Nanobody variants against the thioredoxin-like protein YosR

The target was an archaeal protein annotated as the SPBc2 prophage-derived thioredoxin-like protein YosR, or possibly one domain of it.

Target sequence: MKVQVLTTPGCSTCNTLEKMLEKLGIHYDLIDVTEEPEFLEKYPIFTAPGLVIDDKLEFVGIPKLVELEKKLSK

Starting nanobody sequence: QLQLVESGGGLVQAGGSLRLSCTASGSASYMGWFRQGPGKEREFVAVIFFDKDSTYYVDSVKGRFTISRDNAKNTLYLQMNSLKSEDTAVYYCAAKAPDDDDFLDYWGKGTRVTVSS

The predicted pose of the binder on its target:
């Protein structure tokens, strides 16, 4: 399972999502869209964080924990 | 609240040019353009990152469109050259505010571009 967090510099809500994933024991990669802007083309959002799971944008912003756990159990 | 107002849309013949403008009411970390064609999903067009002074374009507009800004006027531009019928869409200006706890993306109401053959 590949988990990527789309982020921007100084995004405090991105830190919140990172902590949620860490508590769940989920490995994730951080993608700074200002460094890798091709992710904006692939996942057309201007809001951070974006949560991409197996090459699909699954959440924008902070998901509810129950919805996040459900998605990660697949 | 950051407000974005687009202008410059209209009807143009294929091969023609238009320049879109977007005036922002305040500061942004980066700004860009998206578009939505008839019956299609919104797609990315271009972005400019202010702190890096760098740009990125979707391949289908590369070499034809140029994103730029006038920082003194708080205005974003999209110069569109060699227009094609597939460029017909409502064009939206978008911005990310510099506030670290503000999770709102800001979008204009759009400006319509119609490219006739």
């Amino acid at each position: 399972m590949k988990v990527q967090v789309l982020t921007t510099p100084g995004c405090s809500t991105c830190n919140t999502l990172e902590k949620m994933l860490e508590k769940l024991g989920i490995h994730y990669d951080l993608i700074d869209v200002t460094e890798e802007p091709e992710f904006l083309e692939k996942y057309p959002i201007f809001t951070a964080p974006g949560l991409v799971i197996d090459d699909k944008l699954e959440f924008v912003g902070i998901p509810k924990l129950v919805e996040l756990e459900k998605k990660l159990s697949k | 609240q950051l407000q974005l107002v687009e202008s410059g849309g209209g009807l143009v013949q294929a091969g023609g040019s238009l320049r879109l403008s977007c005036t922002a009411s305040g500061s942004a970390s980066y700004m860009g353009w998206f578009r939505q064609g008839p019956g299609k999903e919104r797609e990315f067009v271009a972005v400019i990152f202010f702190d890096k002074d760098s740009t990125y374009y979707v391949d289908s507009v590369k070499g034809r469109f140029t994103i730029s800004r006038d920082n003194a006027k708080n205005t974003l531009y999209l110069q569109m050259n060699s227009l094609k019928s597939e460029d017909t869409a409502v064009y939206y200006c978008a911005a990310k505010a510099p506030d670290d706890d503000d999770f709102l993306d800001y979008w204009g109401k759009g400006t319509r571009v119609t490219v006739s053959s």

The site lay mostly on target loops: Thr8 to Cys11, Val33 to Glu35, and a largely hydrophobic stretch from Pro44 to Pro49. Helices contributed Ser12, Pro37, Glu38, Leu40 and Glu41. All structures and binding changes described here were computed, and none was checked by measurement. Each trial mutated the current lead, meaning the best design so far, which at first was the starting nanobody. Throughout, mutated residues are the binder's and their contact partners are the target's.

1. The first trial combined Ser29 to Asp, Pro98 to Tyr and Asp100 to Gly. Only Asp100 had made a steady contact, a hydrogen bond from its backbone to target Ser12. Together, the mutations weakened the predicted interaction. The variant could not be placed reliably on the target, and the loss could not be assigned to any one change.

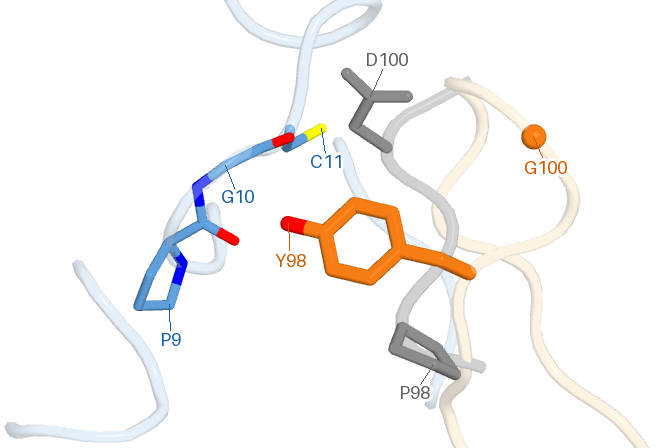
Asp100 to Gly and Pro98 to Tyr are overlaid on the earlier pose, with old side chains gray, new ones orange, and target Pro9, Gly10 and Cys11 blue. Here and below, any dashes link polar atoms that lie close in one sampled model; the text follows the consensus of the predictions, so the two can differ.

2. Tyr30 to Arg replaced a ring that had rested against target Thr8, Thr34 and Phe46. Against the current lead, this was predicted to make a far poorer binder. No dependable pose emerged, but a flexible, charged side chain was probably a poor substitute for a flat ring among threonines and a phenylalanine.

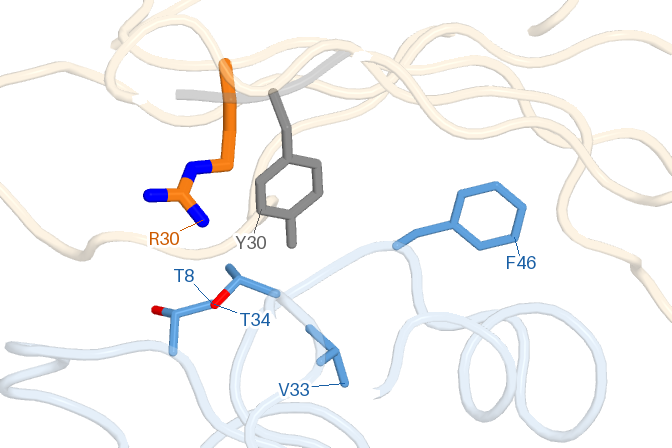
Tyr30 to Arg is shown with target Thr8, Val33, Thr34 and Phe46.

3. Met31 to Leu, Phe49 to His and Lys96 to Phe came together. Phe49 had covered target Val33, Thr34, Pro37 and Leu40, while Met31 only grazed Phe46, and Lys96 grazed Thr8 and Phe46. Following these mutations, the modelled complex was far less stable. Its geometry was uncertain. Polar histidine on a mostly nonpolar patch was a plausible cause, though it was not tested alone.

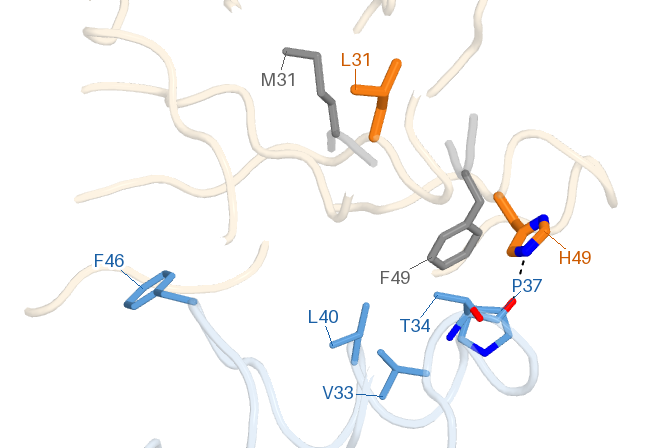
Phe49 to His and Met31 to Leu are shown with target Val33, Thr34, Pro37, Leu40 and Phe46.

4. Phe49 to His was next joined by Tyr56 to Leu and Asp105 to Ser. Beside the Phe49 patch, Tyr56 had lain against target Pro37 and Glu38 and hydrogen-bonded to Glu41; Asp105 had contacted Phe46 and Thr47. Versus the current lead, the variant was predicted to bind far worse. It had no trustworthy pose, and since each mutation altered an interface residue, any could have contributed.

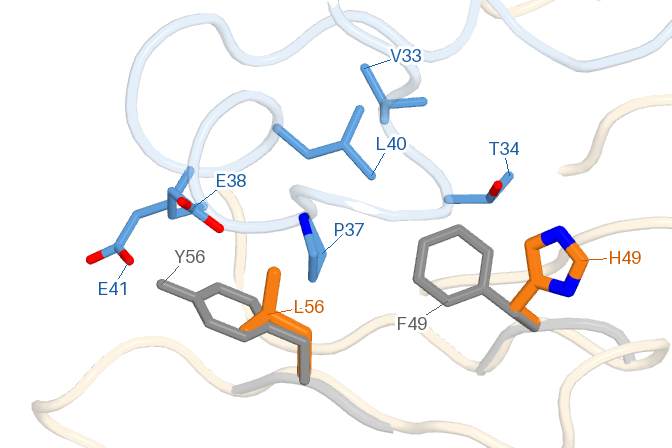
Tyr56 to Leu and Phe49 to His are overlaid on the earlier pose by target Val33, Thr34, Pro37, Glu38, Leu40 and Glu41.

5. Ala95 to Trp enlarged a residue that had just brushed target Phe46. The mutation left the predicted interaction about the same and was not kept. The tryptophan found no lasting contact, which suggested that its bulk lay away from the interface.

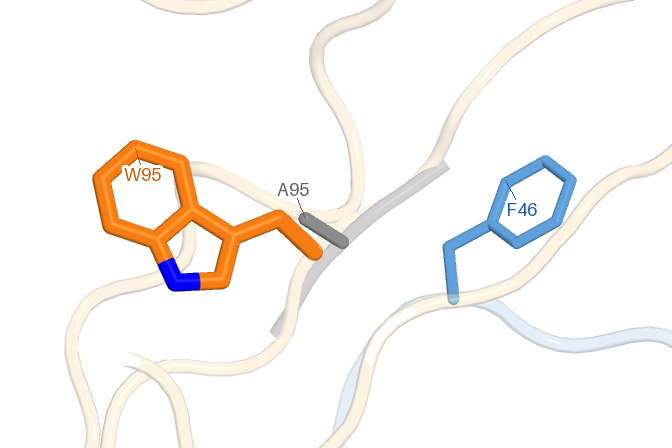
Ala95 to Trp is shown with target Phe46.

6. This trial made Tyr30 to Leu, Lys52 to Asn and Tyr56 to Met. The tyrosines had held the contacts described above, while Lys52 had leaned on target Thr34, hydrogen-bonded to its backbone and formed a salt bridge with Glu35. The result was expected to be a much poorer binder than the current lead. No clear binding mode was found. Losing the rings, the positive charge or both could have been responsible.

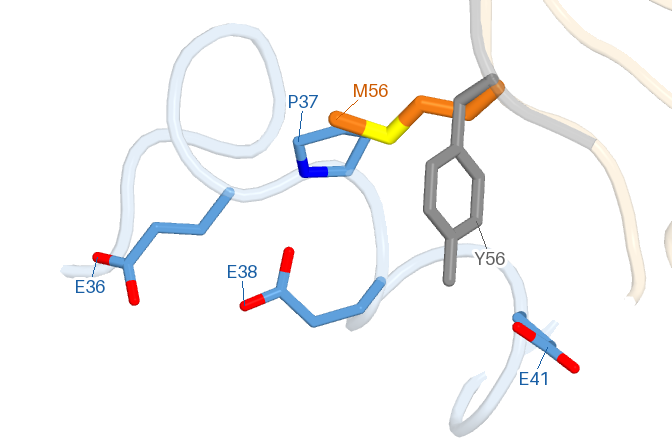
Tyr56 to Met is overlaid on the earlier pose by target Glu36, Pro37, Glu38 and Glu41.

7. Asp101 to Ser removed a charge from a residue with no steady target contact. Afterwards, the computed complex was about equally stable, and the current lead stayed. Serine made no steady contact either, so this side chain seemed to matter little in the starting pose.

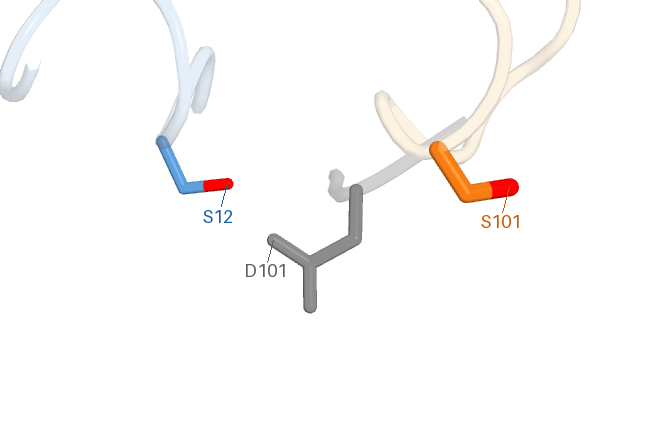
Asp101 to Ser is shown with target Ser12.

8. Lys52 to Arg, Lys96 to Val and Asp100 to Ser changed, respectively, the partner of target Thr34 and Glu35, a light contact with Thr8 and Phe46, and the backbone link to Ser12. The variant was predicted to bind about as well as the current lead and was not carried forward. Arg52 preserved the lysine's interactions and added a hydrogen bond to Thr34, and Val96 met Phe46 and Thr47. The Ser12 bond passed to binder Asp101, while binder Phe103 lost target Thr13 and Gly61. Gains and losses may have cancelled.

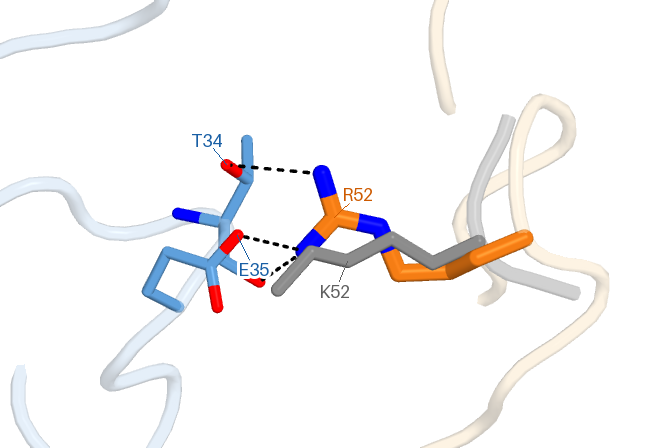
Lys52 to Arg is shown with target Thr34 and Glu35.

9. Tyr56 to Lys put a positive charge where the ring had met target Pro37, Glu38 and Glu41. It greatly weakened the predicted interaction, and no reliable pose remained. Pairing with the nearby glutamates apparently could not replace a ring lying on proline and offering a hydrogen bond.

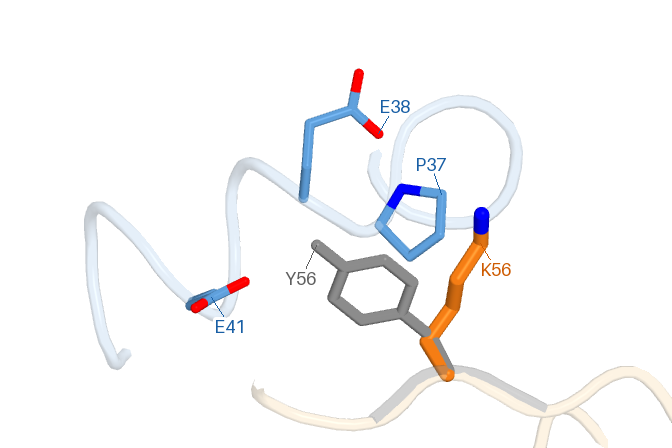
Tyr56 to Lys is overlaid on the earlier pose by target Pro37, Glu38 and Glu41.

10. Tyr30 to Asn substituted a small amide for the ring against target Thr8, Thr34 and Phe46. Compared with the current lead, it was predicted to give a poorer binder. The pose was unresolved; asparagine can hydrogen-bond, but probably lacked tyrosine's reach and packing surface.

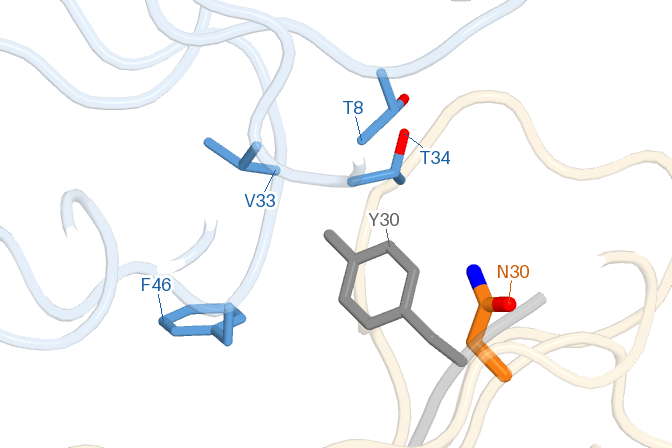
Tyr30 to Asn is shown with target Thr8, Val33, Thr34 and Phe46.

11. Leu104 to Phe changed a residue that had scarcely reached target Thr47. Following the mutation, the modelled complex was more stable, and this became the current lead. The pose shifted, with Phe104 against target Leu40 and hydrogen-bonded to Phe46, backbone to backbone. Binder Tyr30 traded packing against Thr8 and Phe46 for a hydrogen bond to Thr8. Binder Lys96 and Asp101 gained contacts with Thr8 and Cys11 respectively, and binder Phe34 left Pro44. The larger ring probably favored this new seating, so the gain may have been spread across the interface.

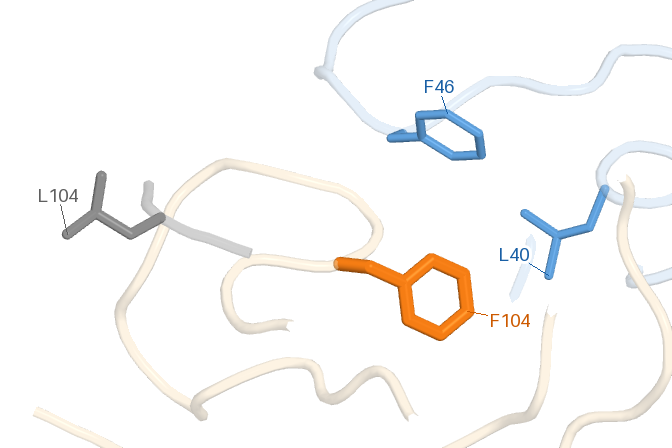
Leu104 to Phe is shown with target Leu40 and Phe46, the old binder overlaid on the new pose.

12. Tyr30 to Asp replaced the residue that now hydrogen-bonded to target Thr8 and lay against Thr34. Versus the current lead, predicted binding was far worse. The variant could not be positioned with confidence. As with arginine and asparagine, losing the ring was the likely problem, perhaps compounded by partly burying a charge.

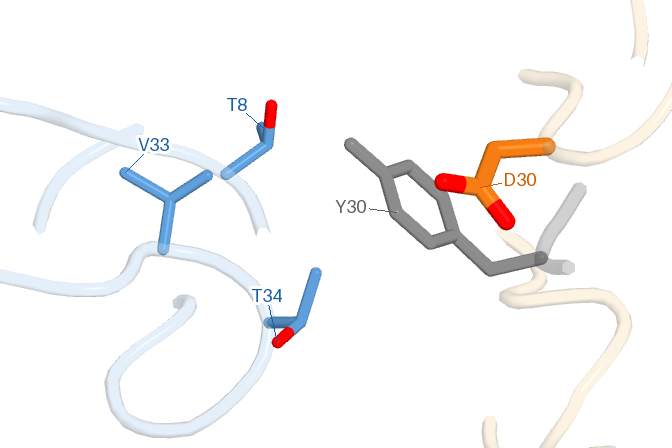
Tyr30 to Asp is shown with target Thr8, Val33 and Thr34.

13. Pro98 to Leu, Asp100 to Gly and Phe103 to Leu were combined. Pro98 and Asp100 had skimmed the target loop around Pro9 and Gly10. In the shifted pose, Phe103 had nestled among target Leu6 to Thr8, Val33 and Ile45 to Ala48, with a backbone hydrogen bond to Phe46. The set strengthened the predicted interaction and became the current lead. Leu98 made no steady contact, Gly100 remained peripheral, and Leu103 lost Leu6, Thr7 and the backbone bond. Binder Lys96 exchanged Thr8 packing for a hydrogen bond to the Pro9 backbone, binder Asp101 lost its bond to the Ser12 backbone, and binder Asp59 no longer held its charge close to Glu41. Less repulsion or a more accommodating loop might have helped, but no single mutation could be credited.

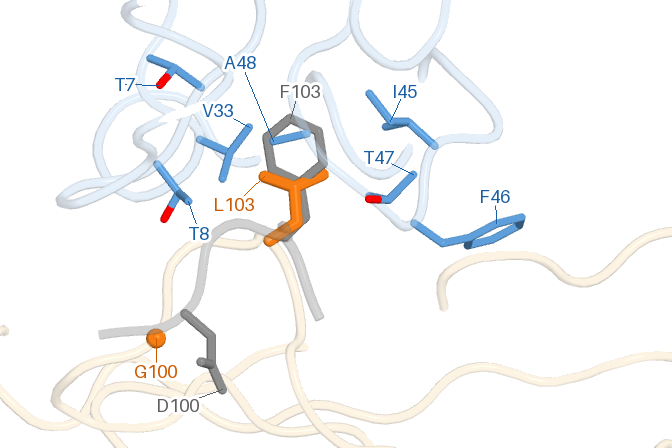
Phe103 to Leu and Asp100 to Gly are shown with target Thr7, Thr8, Val33 and Ile45 through Ala48.

14. Lys96 to Ser shortened the side chain that had bonded to the backbone of target Pro9. Against the current lead, it was predicted to leave a far poorer binder. Ser96 had no stable contact, and binder Tyr30 lost its bond to Thr8. Binder Leu103 left Val33 and Ala48 for Leu40, and binder Asp59 again approached the like charge of Glu41. The lysine may have helped keep its neighbors seated.

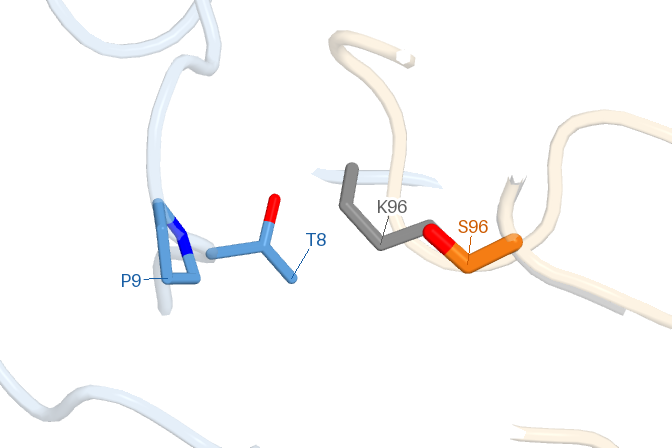
Lys96 to Ser is shown with target Thr8 and Pro9.

15. Tyr56 to Met, this time alone, replaced the partner of target Pro37, Glu38 and Glu41. The resulting complex was computed to be much less stable, with no well-defined pose. Like lysine, methionine offered length without a ring or hydroxyl, suggesting that one or both of those features mattered.

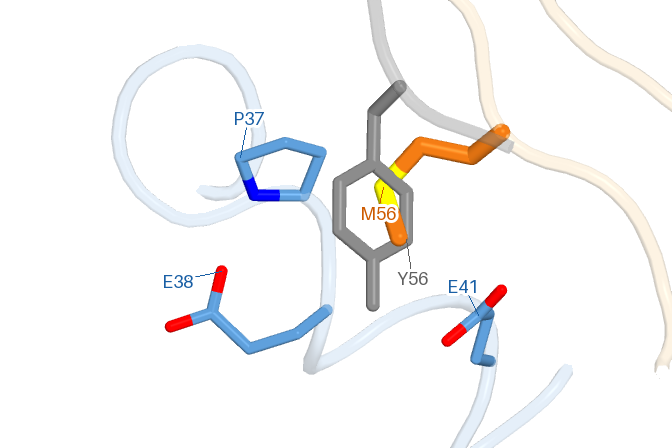
Tyr56 to Met is shown with target Pro37, Glu38 and Glu41.

16. Lys96 to Ile put a branched hydrocarbon in place of the hydrogen-bond donor to target Pro9. The variant was expected to bind far worse than the current lead. Ile96 settled against Phe46 and the pose moved. Binder Tyr30, Phe34 and Val47 regained contacts seen at the start, while binder Arg42, Asp59 and Asp102 lost interactions with Phe46, Glu41 and Thr47 respectively. Lysine thus seemed to support the newer seating, which would fit valine having been tolerated, alongside other mutations, in the original one.

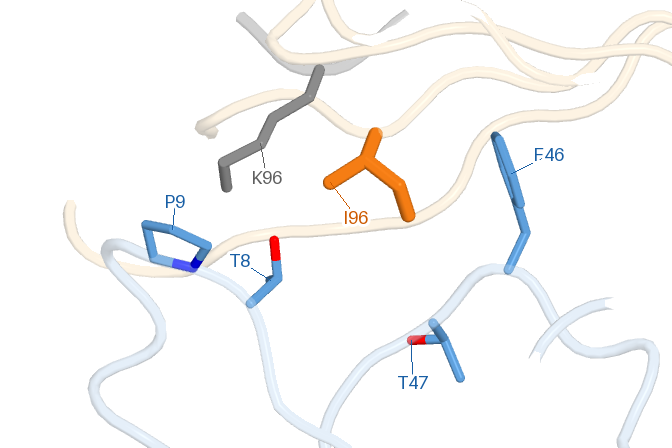
Lys96 to Ile is shown with target Thr8, Pro9, Phe46 and Thr47.

17. Leu103 to Phe returned the starting residue where leucine had contacted target Thr8, Val33 and Ile45 to Ala48. It strengthened the predicted interaction and became the current lead. Phe103 reached Leu6 and Thr7 again, and both it and binder Phe104 made backbone hydrogen bonds to Phe46. Binder Asp101 recovered its bond to the Ser12 backbone, while binder Lys96 lost its apparently dispensable bond to Pro9. The ring probably filled the hollow better, implying that the gain in trial 13 came from position 98, position 100 or both.

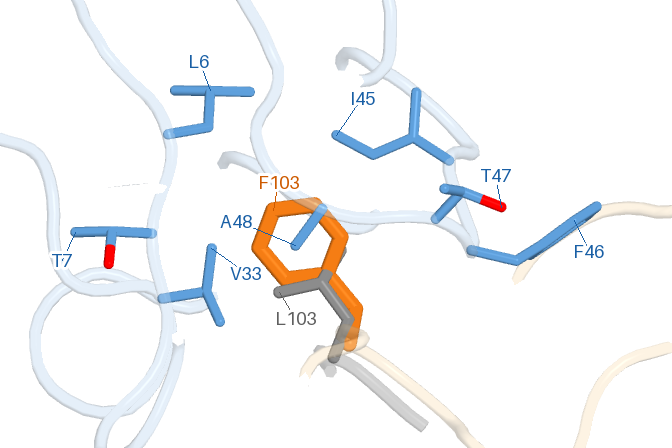
Leu103 to Phe is shown with target Leu6, Thr7, Val33 and Ile45 through Ala48.

18. Gly100 to Ser added a small side chain to a residue that had only brushed target Gly10. Relative to the current lead, it was predicted to make a much poorer binder. Ser100 lightly touched Pro9, Gly10 and Cys11, binder Lys96 gained Thr8 packing and the Pro9 bond, and binder Asp101 met Cys11. These contacts did not explain the loss. This version of the loop may have needed glycine's backbone freedom.

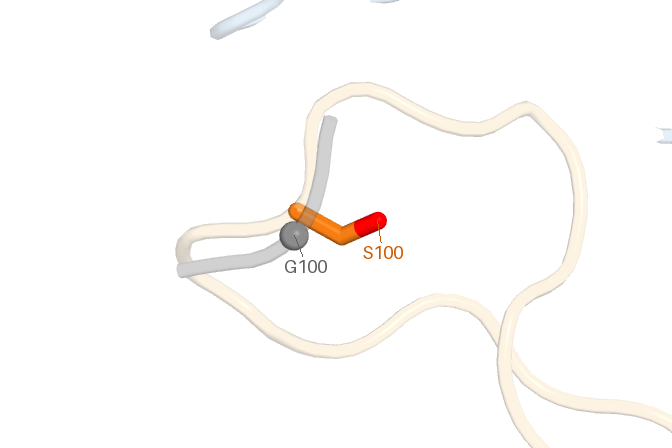
Gly100 to Ser is shown, with no target residue near enough to draw.

19. Tyr30 to Arg, Phe49 to Leu and Asp101 to Thr were made together. Tyr30 had engaged target Thr8 and Thr34, Phe49 had lain on Thr34 and Pro37, and Asp101 had hydrogen-bonded to Ser12. Following the mutations, the modelled complex was far less stable, and its arrangement was unclear. Arg30 had been damaging alone and may have sufficed here; the other changes could not be judged separately.

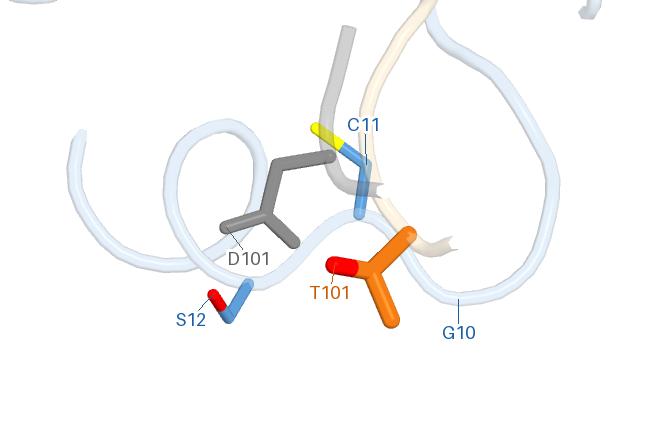
Asp101 to Thr is shown with target Gly10, Cys11 and Ser12.

The best design came from trial 17 and was predicted to bind far better than the start. It carried Pro98 to Leu, Asp100 to Gly and Leu104 to Phe.

Final sequence: QLQLVESGGGLVQAGGSLRLSCTASGSASYMGWFRQGPGKEREFVAVIFFDKDSTYYVDSVKGRFTISRDNAKNTLYLQMNSLKSEDTAVYYCAAKALDGDDFFDYWGKGTRVTVSS

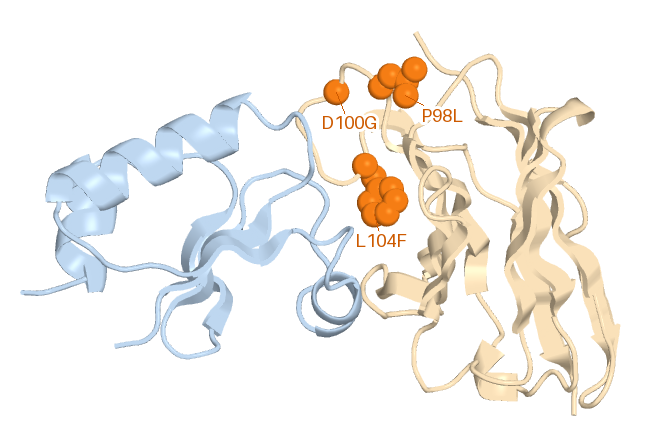
The whole final complex is shown with the target pale blue, the binder pale orange, and side chains that differ from the start as orange spheres.

For this target, the predictions favored an interface carried by aromatic side chains. Binder Phe103 filled the space between target Leu6 to Thr8, Val33 and Ile45 to Ala48, and binder Phe104 covered Leu40. Both paired with the backbone of target Phe46, and both outranked leucine. Tyrosine was preferred at binder position 30, against Thr8 and Thr34, and at 56, against Pro37, Glu38 and Glu41. Binder Phe49, on Thr34 and Pro37, also looked worth keeping, although it was only changed in combinations.

Around that core, the favored models had a positive side chain at binder position 52 facing target Glu35, lysine at 96, glycine at 100, and binder Asp101 and Asp102 hydrogen-bonding to Ser12 and the Ala48 backbone respectively. The predictions argued against exchanging the interface tyrosines for charged, small polar or flexible side chains. They also argued against treating binder positions 96 and 100 as free to vary simply because they made little direct contact.